Mutations in a nanobody designed against SdhE

The target was the FAD assembly factor SdhE from Alphaproteobacteria: MINYKNNLKKKILFRLIYTGTKESDILFKKYFINKIEDFNLEELNTIIQILSEFSDTEILSLLKKETINNKYDSFINKIIEK

The starting nanobody, numbered sequentially along its chain, was: QVQLVESGGGLVQPGGSLRLSCAASRSNISNDPVGWYRQAPGKERESVASHLDPDAISYADSVKGRFTISRDNAKNTVYLQMNSLKPEDTAVYYCTTWGDDSEEPSWGQGTQVTVSS

Here is the predicted structure of the unmutated complex.
């Protein structure tokens, strides 16, 4: 049986490794990679959407609270507080 | 174990275009995430483009609008169309995938792209 949740985790890990800057590697590890086993299916799907809609620089800006995206703000705040 | 072979690199003038190909063998990669990465001398490897599935495609800021990743599943091949090339795009380009039966990503040997006037 293929585990859809584990497939999403693999995709996220694949996308976030080797981002090209030290700062993004550190923060993506802190907020996404190190917590990958703690996300439920809905959260994993939301992460995939964010990764498809934004560049690494834009995601970094959201995580640092330098920019706010109305659609994802509640989710970003939840990830940062964890 | 999947084998990846990149091709299509070369020397091109600024503003030019190249199309990179990544042919996979020994395993079908149609359902696996794929990506293109690059590394210039003295710099860290960086993500260029990722194709996690048809609805989850992303690009580095430096290439967005100029590069396009695509797949041809009938040929078991991944492409990177590179337009409006700049000297900063000079690097070795690697394709990569992560199959269900692997504990880590697989990488090609790379293809050199040189953008110089």
């Amino acid at each position: 049986m293929i585990n859809y949740k584990n497939n999403l985790k693999k995709k996220i890990l694949f996308r976030l490794i080797y981002t090209g800057t030290k700062e993004s590697d550190i923060l993506f590890k802190k907020y996404f990679i190190n917590k990958i086993e703690d996300f439920n299916l809905e959260e994993l799907n939301t992460i995939i959407q964010i990764l498809s809609e934004f560049s690494d620089t834009e995601i970094l800006s959201l995580l640092k609270k330098e920019t706010i995206n109305n659609k994802y703000d509640s989710f970003i705040n939840k990830i940062i507080e964890k | 174990q999947v084998q990846l072979v990149e091709s299509g690199g070369g020397l091109v003038q600024p503003g030019g275009s190249l199309r990179l190909s990544c042919a996979a063998s020994r395993s079908n990669i149609s359902n696996d995430p794929v990506g293109w990465y690059r590394q210039a001398p003295g710099k860290e490897r960086e993500s260029v483009a990722s194709h996690l599935d048809p609805d989850a495609i992303s690009y580095a800021d430096s290439v967005k609008g100029r590069f396009t990743i695509s797949r041809d599943n009938a040929k078991n091949t991944v492409y990177l169309q590179m337009n409006s090339l700049k000297p900063e795009d000079t690097a070795v380009y690697y394709c990569t995938t992560w199959g269900d039966d692997s504990e880590e990503p697989s990488w090609g040997q790379g293809t050199q792209v040189t953008v110089s006037s």

All structures and effects were predicted by computation, not measured in experiments.

Per the model, p.Ser58Leu in round 1 probably lowered affinity for the target. The binder's Ser58, in CDR2, had formed a hydrogen bond with target Arg15, which a leucine side chain cannot do. The variant could not be placed reliably on SdhE, so the cause remained uncertain, and the starting design stayed the parent sequence.

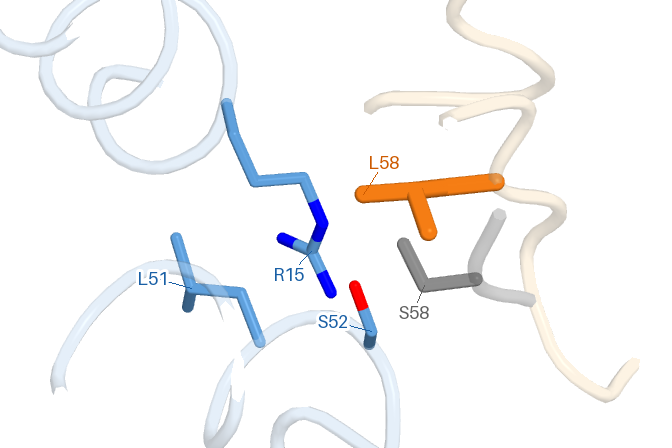
The p.Ser58Leu site near target Arg15, Leu51 and Ser52, with the old side chain gray, the new one orange and target residues blue. In every panel, a dashed line is a polar contact in that particular model; the discussion ignores those that don't recur across predictions.

Given p.Asp53Ser + p.Ser58Gly, the round 2 variant was expected to roughly equal the parent sequence in binding. CDR2 gave up the salt bridge from Asp53 to target Lys11 and the hydrogen bond to target Arg15. New backbone hydrogen bonds, from binder Leu52 to Lys11 and binder Asp100 to target Lys10, may have compensated. The pair was not kept.

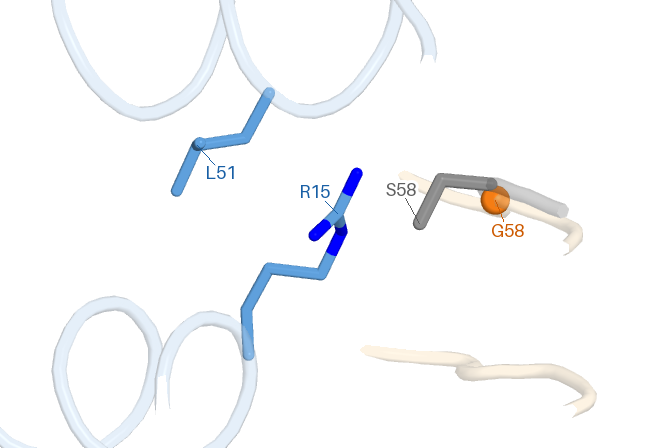
The p.Ser58Gly site with target Arg15 and Leu51.

In round 3 the binder was altered by p.Ser58Gly + p.Ser102Tyr, and its predicted grip loosened greatly. Ser102 in CDR3 had only grazed target Lys10, and no dependable complex emerged for the variant. Since Gly58 had been tolerated in round 2, suspicion fell on the bulky tyrosine, although it was never tested alone.

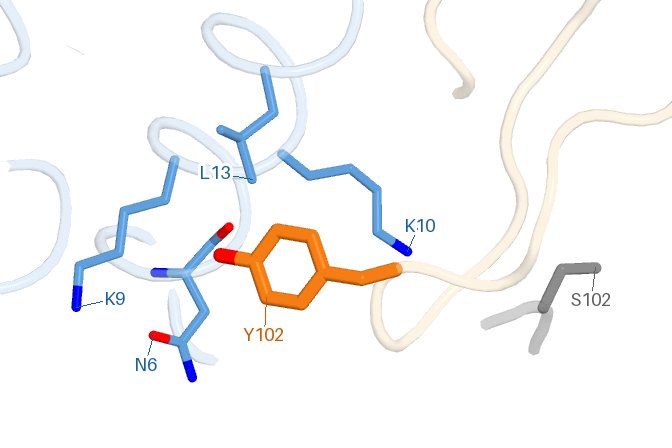
The p.Ser102Tyr variant laid onto the earlier design's pose, near target Asn6, Lys9, Lys10 and Leu13.

Round 4 placed p.Pro33Ile + p.Val34Ile in CDR1, giving a likely better binder than the parent sequence. Pro33 had rested against target Lys11 and Phe14; isoleucine kept both and also reached Lys10, plausibly because its branched hydrocarbon suited the aliphatic stems of the lysines. Position 34 only brushed Phe14 before and after. In the binder's framework, Tyr37 gained packing on Phe14 and Glu44 on target Gly20 and Lys22, while binder Leu52 left Arg15. Neither mutation could be credited alone, and both entered the parent sequence.

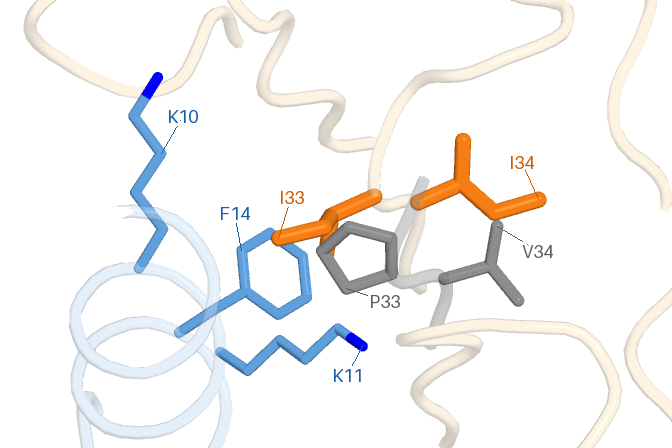
The p.Pro33Ile + p.Val34Ile sites with target Lys10, Lys11 and Phe14.

In round 5, p.Gly35Lys + p.Asp53Phe was expected to weaken binding severely. A long, charged side chain replaced a CDR1 glycine at the edge of target Phe14, and an aromatic ring replaced the acid paired with target Lys11. Either could have prevented a convincing fit, and the variant was dropped.

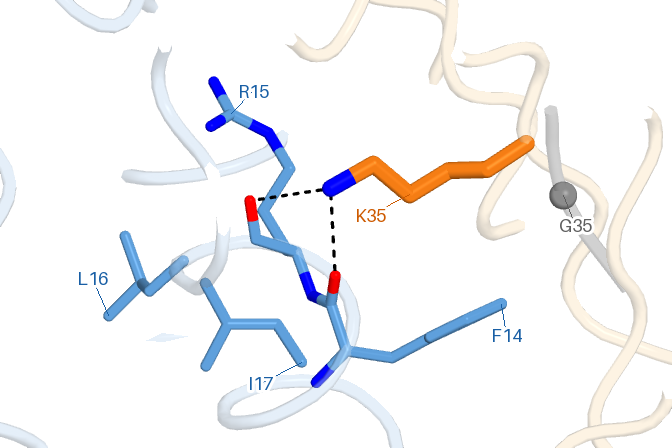
The p.Gly35Lys site with target Phe14, Arg15, Leu16 and Ile17.

Per the model, p.Asp53Thr + p.Ser58Gly in round 6 probably reduced affinity. Threonine could not form the salt bridge to target Lys11, while Ser58 was by then scarcely in contact with target Arg15. With no trustworthy pose to inspect, it was unclear why this pair fared worse than the similar one in round 2.

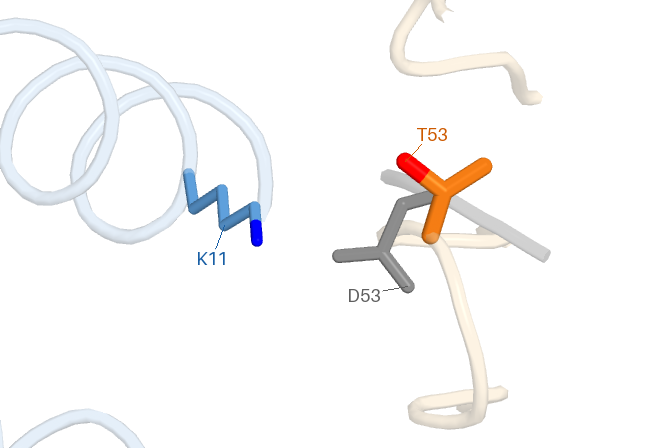
The p.Asp53Thr site with target Lys11.

Given p.Ser58Leu, now alongside Ile33 and Ile34, the round 7 variant was expected to fall short of the parent sequence. Leucine lay against target Arg15 and Ser52, where serine had made only a glancing contact with Arg15, but binder Leu52 lost its packing on target Phe14. The gain at one site may have been paid for at the other.

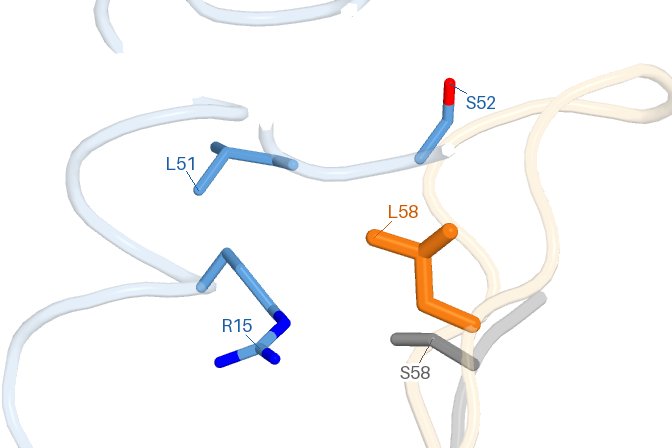
The p.Ser58Leu site with target Arg15, Leu51 and Ser52.

In round 8 the binder was altered by p.Asn28Asp, and its modelled grip stayed about as it was. Neither residue at this CDR1 position made lasting contact with SdhE, so the added charge apparently had no partner. The parent sequence retained Asn28.

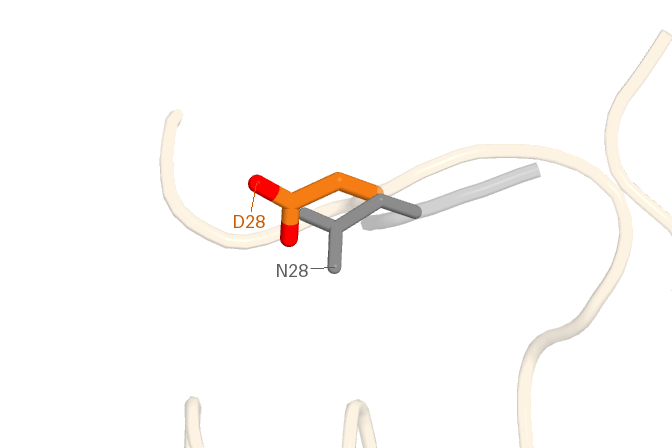
The p.Asn28Asp site, with no target residue near enough to draw.

Round 9 introduced p.Asp53Glu + p.Asp101Gln, giving a likely poorer binder than the parent sequence. Glu53 made a backbone hydrogen bond to target Lys11 in place of the salt bridge, and binder Leu52 again came off target Phe14. Position 101 in CDR3 remained marginal to target Lys10, so the visible losses lay in CDR2.

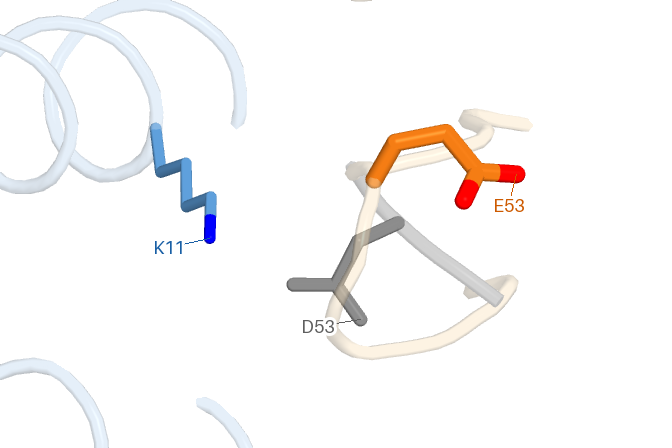
The p.Asp53Glu site with target Lys11.

In round 10, p.Leu52Tyr + p.Gly99Glu was expected to weaken binding. Binder Leu52 had packed against target Lys11 and Phe14, whereas the larger tyrosine met Lys11 and Arg15. Position 99 in CDR3 kept its backbone hydrogen bond to target Lys10. Added contacts from binder Ser58 to Arg15 and binder Asp61 to target Thr57 did not rescue the variant, perhaps because hydrophobic cover of Phe14 mattered more.

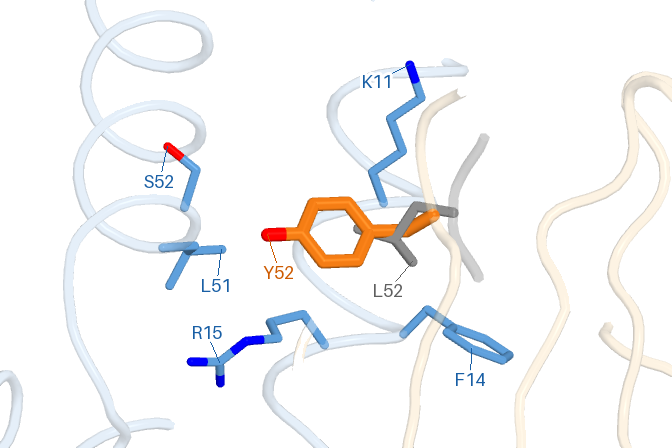
The p.Leu52Tyr site with target Lys11, Phe14, Arg15, Leu51 and Ser52.

Per the model, p.Ile33Val + p.Ile34Trp in round 11 probably lowered affinity. The shorter Val33 no longer reached target Lys10, and Trp34, for all its size, still only skimmed target Phe14. Binder Glu44 lost target Gly20 and Lys22, binder Leu52 exchanged Phe14 for Arg15, and binder Asp61 gained a hydrogen bond to target Thr57. Much of the rearrangement seen in round 4 was thus undone.

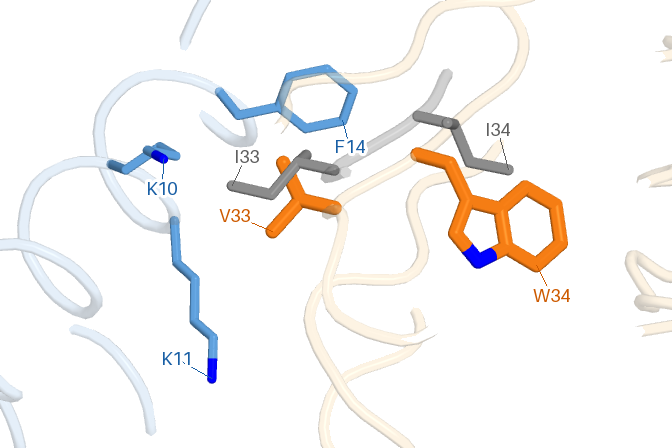
The p.Ile33Val + p.Ile34Trp sites with target Lys10, Lys11 and Phe14.

Given p.Asp53Glu alone, the round 12 variant was expected to bind less well than the parent sequence. The salt bridge to target Lys11 survived, so the contacts did not explain the decline. Glutamate's extra methylene may have made the pairing less favorable, and Asp53 was retained.

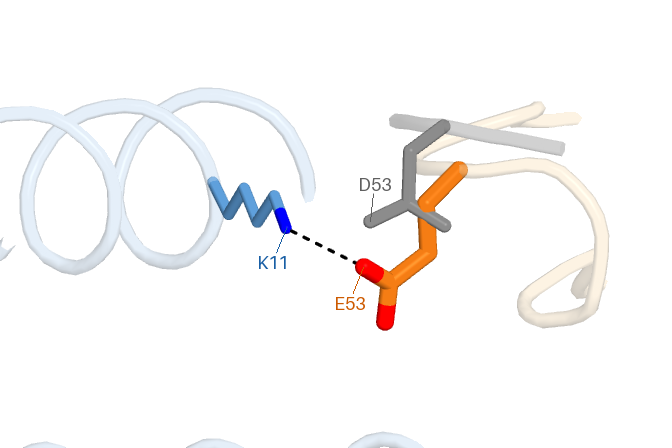
The p.Asp53Glu site beside target Lys11.

In round 13 the binder was altered by p.Gly35Ser, and its predicted grip loosened sharply. Gly35 had made only faint contact with target Phe14, yet even this small side chain left the complex without a credible pose. The glycine presumably left room for the phenyl ring or permitted a backbone shape that the binder needed.

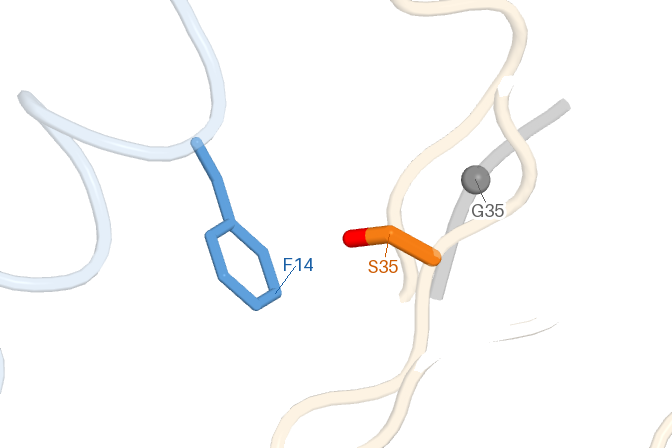
The p.Gly35Ser site with target Phe14.

Round 14 placed p.Ala56Leu in CDR2, giving a likely better binder than the parent sequence. Alanine had made no consistent contact, whereas leucine reached Ser52 on a target helix, and binder Ser58 gained packing against target Arg15. The longer nonpolar side chain seemed to extend the interface onto unused surface. Leu56 was carried forward.

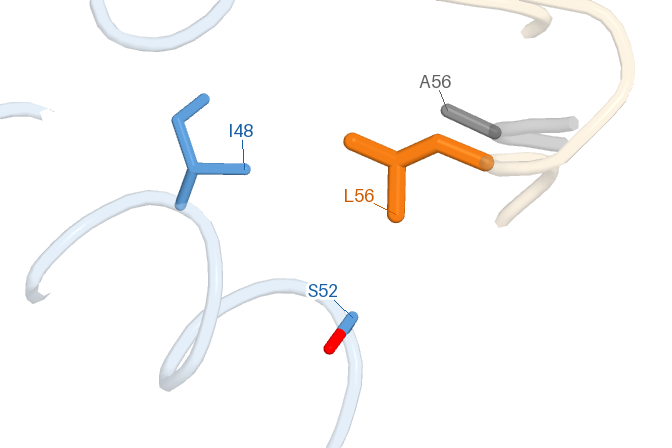
The p.Ala56Leu site with target Ile48 and Ser52.

In round 15, p.Gly35Leu + p.Gly99Tyr was expected to weaken binding drastically. Bulky residues replaced the glycine beside target Phe14 and the one whose backbone bonded to target Lys10, and no reliable pose was found. Tyr99 could not be judged separately, but the result agreed with the earlier substitutions at Gly35.

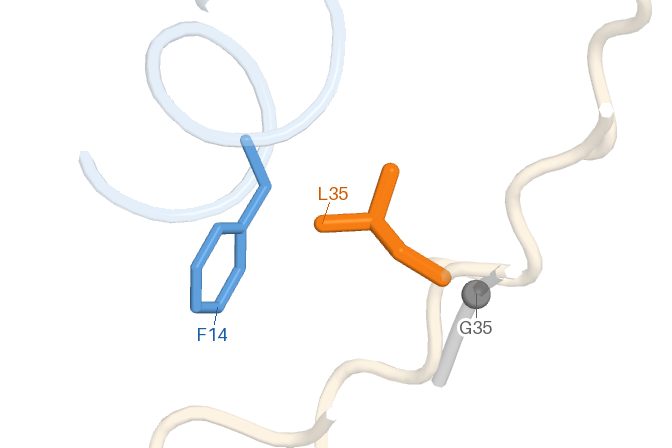
The p.Gly35Leu site with target Phe14.

Per the model, p.Ile34Val + p.Ser58Leu in round 16 probably boosted affinity. The restored Val34 stayed peripheral to target Phe14. Leu58 gave up serine's hydrogen bond to target Arg15 but packed against both that residue and target Leu51. Binder Leu56 left target Ser52 and lay against target Ile48, and framework Glu46 gained contact with target Thr19. Leu58 had fared poorly in rounds 1 and 7, so its value apparently depended on context, perhaps on Leu56 forming a shared hydrophobic patch with it. The reversion at position 34 may also have contributed, and both mutations were kept.

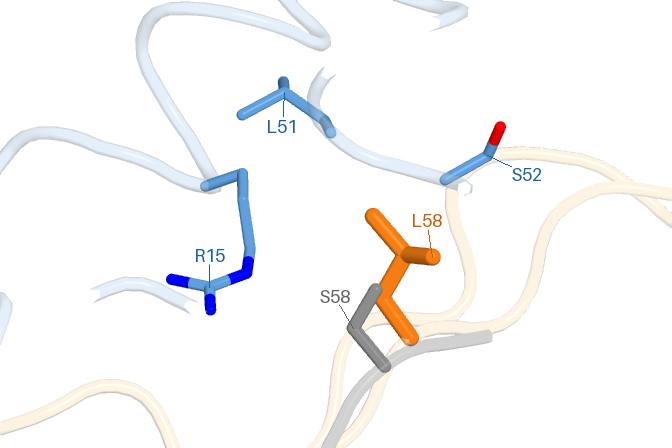
The p.Ser58Leu site with target Arg15, Leu51 and Ser52.

Given p.Ser50Met + p.Leu58Ile, the round 17 variant was expected to fall far short of the parent sequence. Ser50 in CDR2 had sat against target Phe14, and methionine extended to target Arg15 as well. Ile58 kept Arg15 but lost target Leu51, and binder Glu46 lost target Thr19. Crowding by methionine or the different branching of isoleucine could have been responsible.

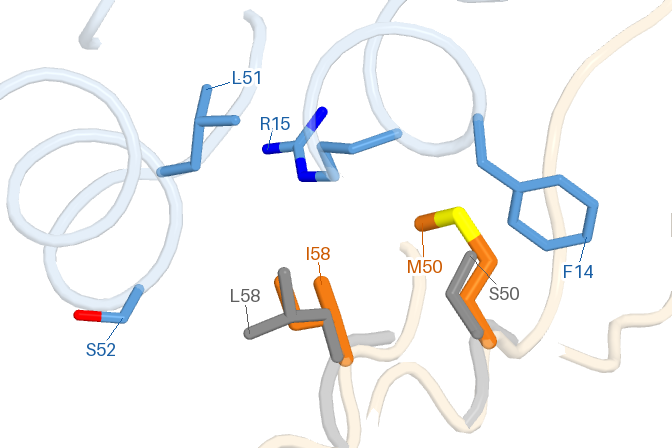
The p.Ser50Met + p.Leu58Ile sites with target Phe14, Arg15, Leu51 and Ser52.

In round 18 the binder was altered by p.Ser50Val + p.Leu58His, and its computed grip loosened. Val50 still contacted target Phe14, and His58 restored a hydrogen bond to target Arg15 but missed target Leu51. Binder Leu56 shifted from target Ile48 back to Ser52, and binder Glu46 lost target Thr19. The polar bond seemed not to replace the hydrophobic packing, though Val50 may have shared the blame.

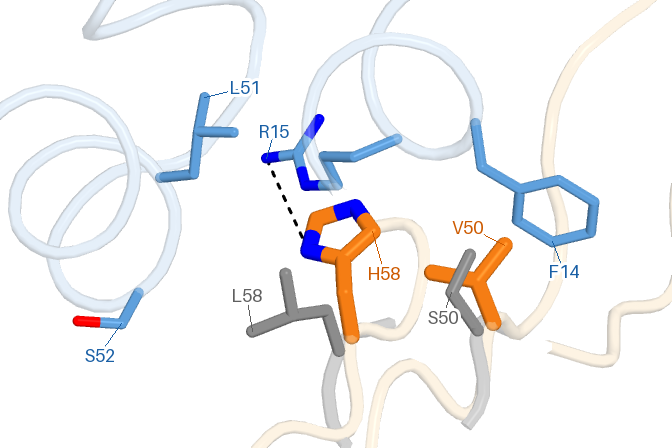
The p.Ser50Val + p.Leu58His sites with target Phe14, Arg15, Leu51 and Ser52.

The best design came from round 16 and differed from the start by p.Pro33Ile + p.Ala56Leu + p.Ser58Leu. It had a confidently modelled interface and was predicted to bind far better than the start. Its sequence was: QVQLVESGGGLVQPGGSLRLSCAASRSNISNDIVGWYRQAPGKERESVASHLDPDLILYADSVKGRFTISRDNAKNTVYLQMNSLKPEDTAVYYCTTWGDDSEEPSWGQGTQVTVSS

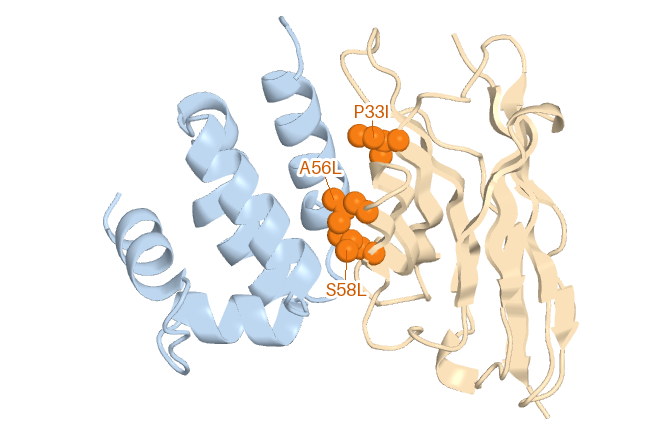
The final complex, with the target pale blue, the binder pale orange and the side chains that differ from the start as orange spheres.

The predictions favored a binder that enclosed SdhE Phe14 with Ile33, Tyr37, Ser50, Leu52, Thr96 and Trp98, a largely nonpolar surround with a small residue at 50 and glycine at 35. They favored the short acid Asp53 opposite target Lys11, and backbone hydrogen bonds from CDR3 to target Lys10. Leucines at binder positions 56 and 58 together covered target Ile48, Leu51 and Arg15. The binder's framework also carried the interface, with residues 44 to 47 and Trp107 along the target loop from Tyr18 to Thr21, and Asp61 hydrogen-bonded to target Ser55. The predictions disfavored any side chain tried at binder position 35, glutamate at 53, and Leu58 in backgrounds lacking Leu56. With less certainty, because the mutations came in pairs, they disfavored added bulk at 50, 52, 99 and 102, and changes that drew binder Leu52 away from Phe14.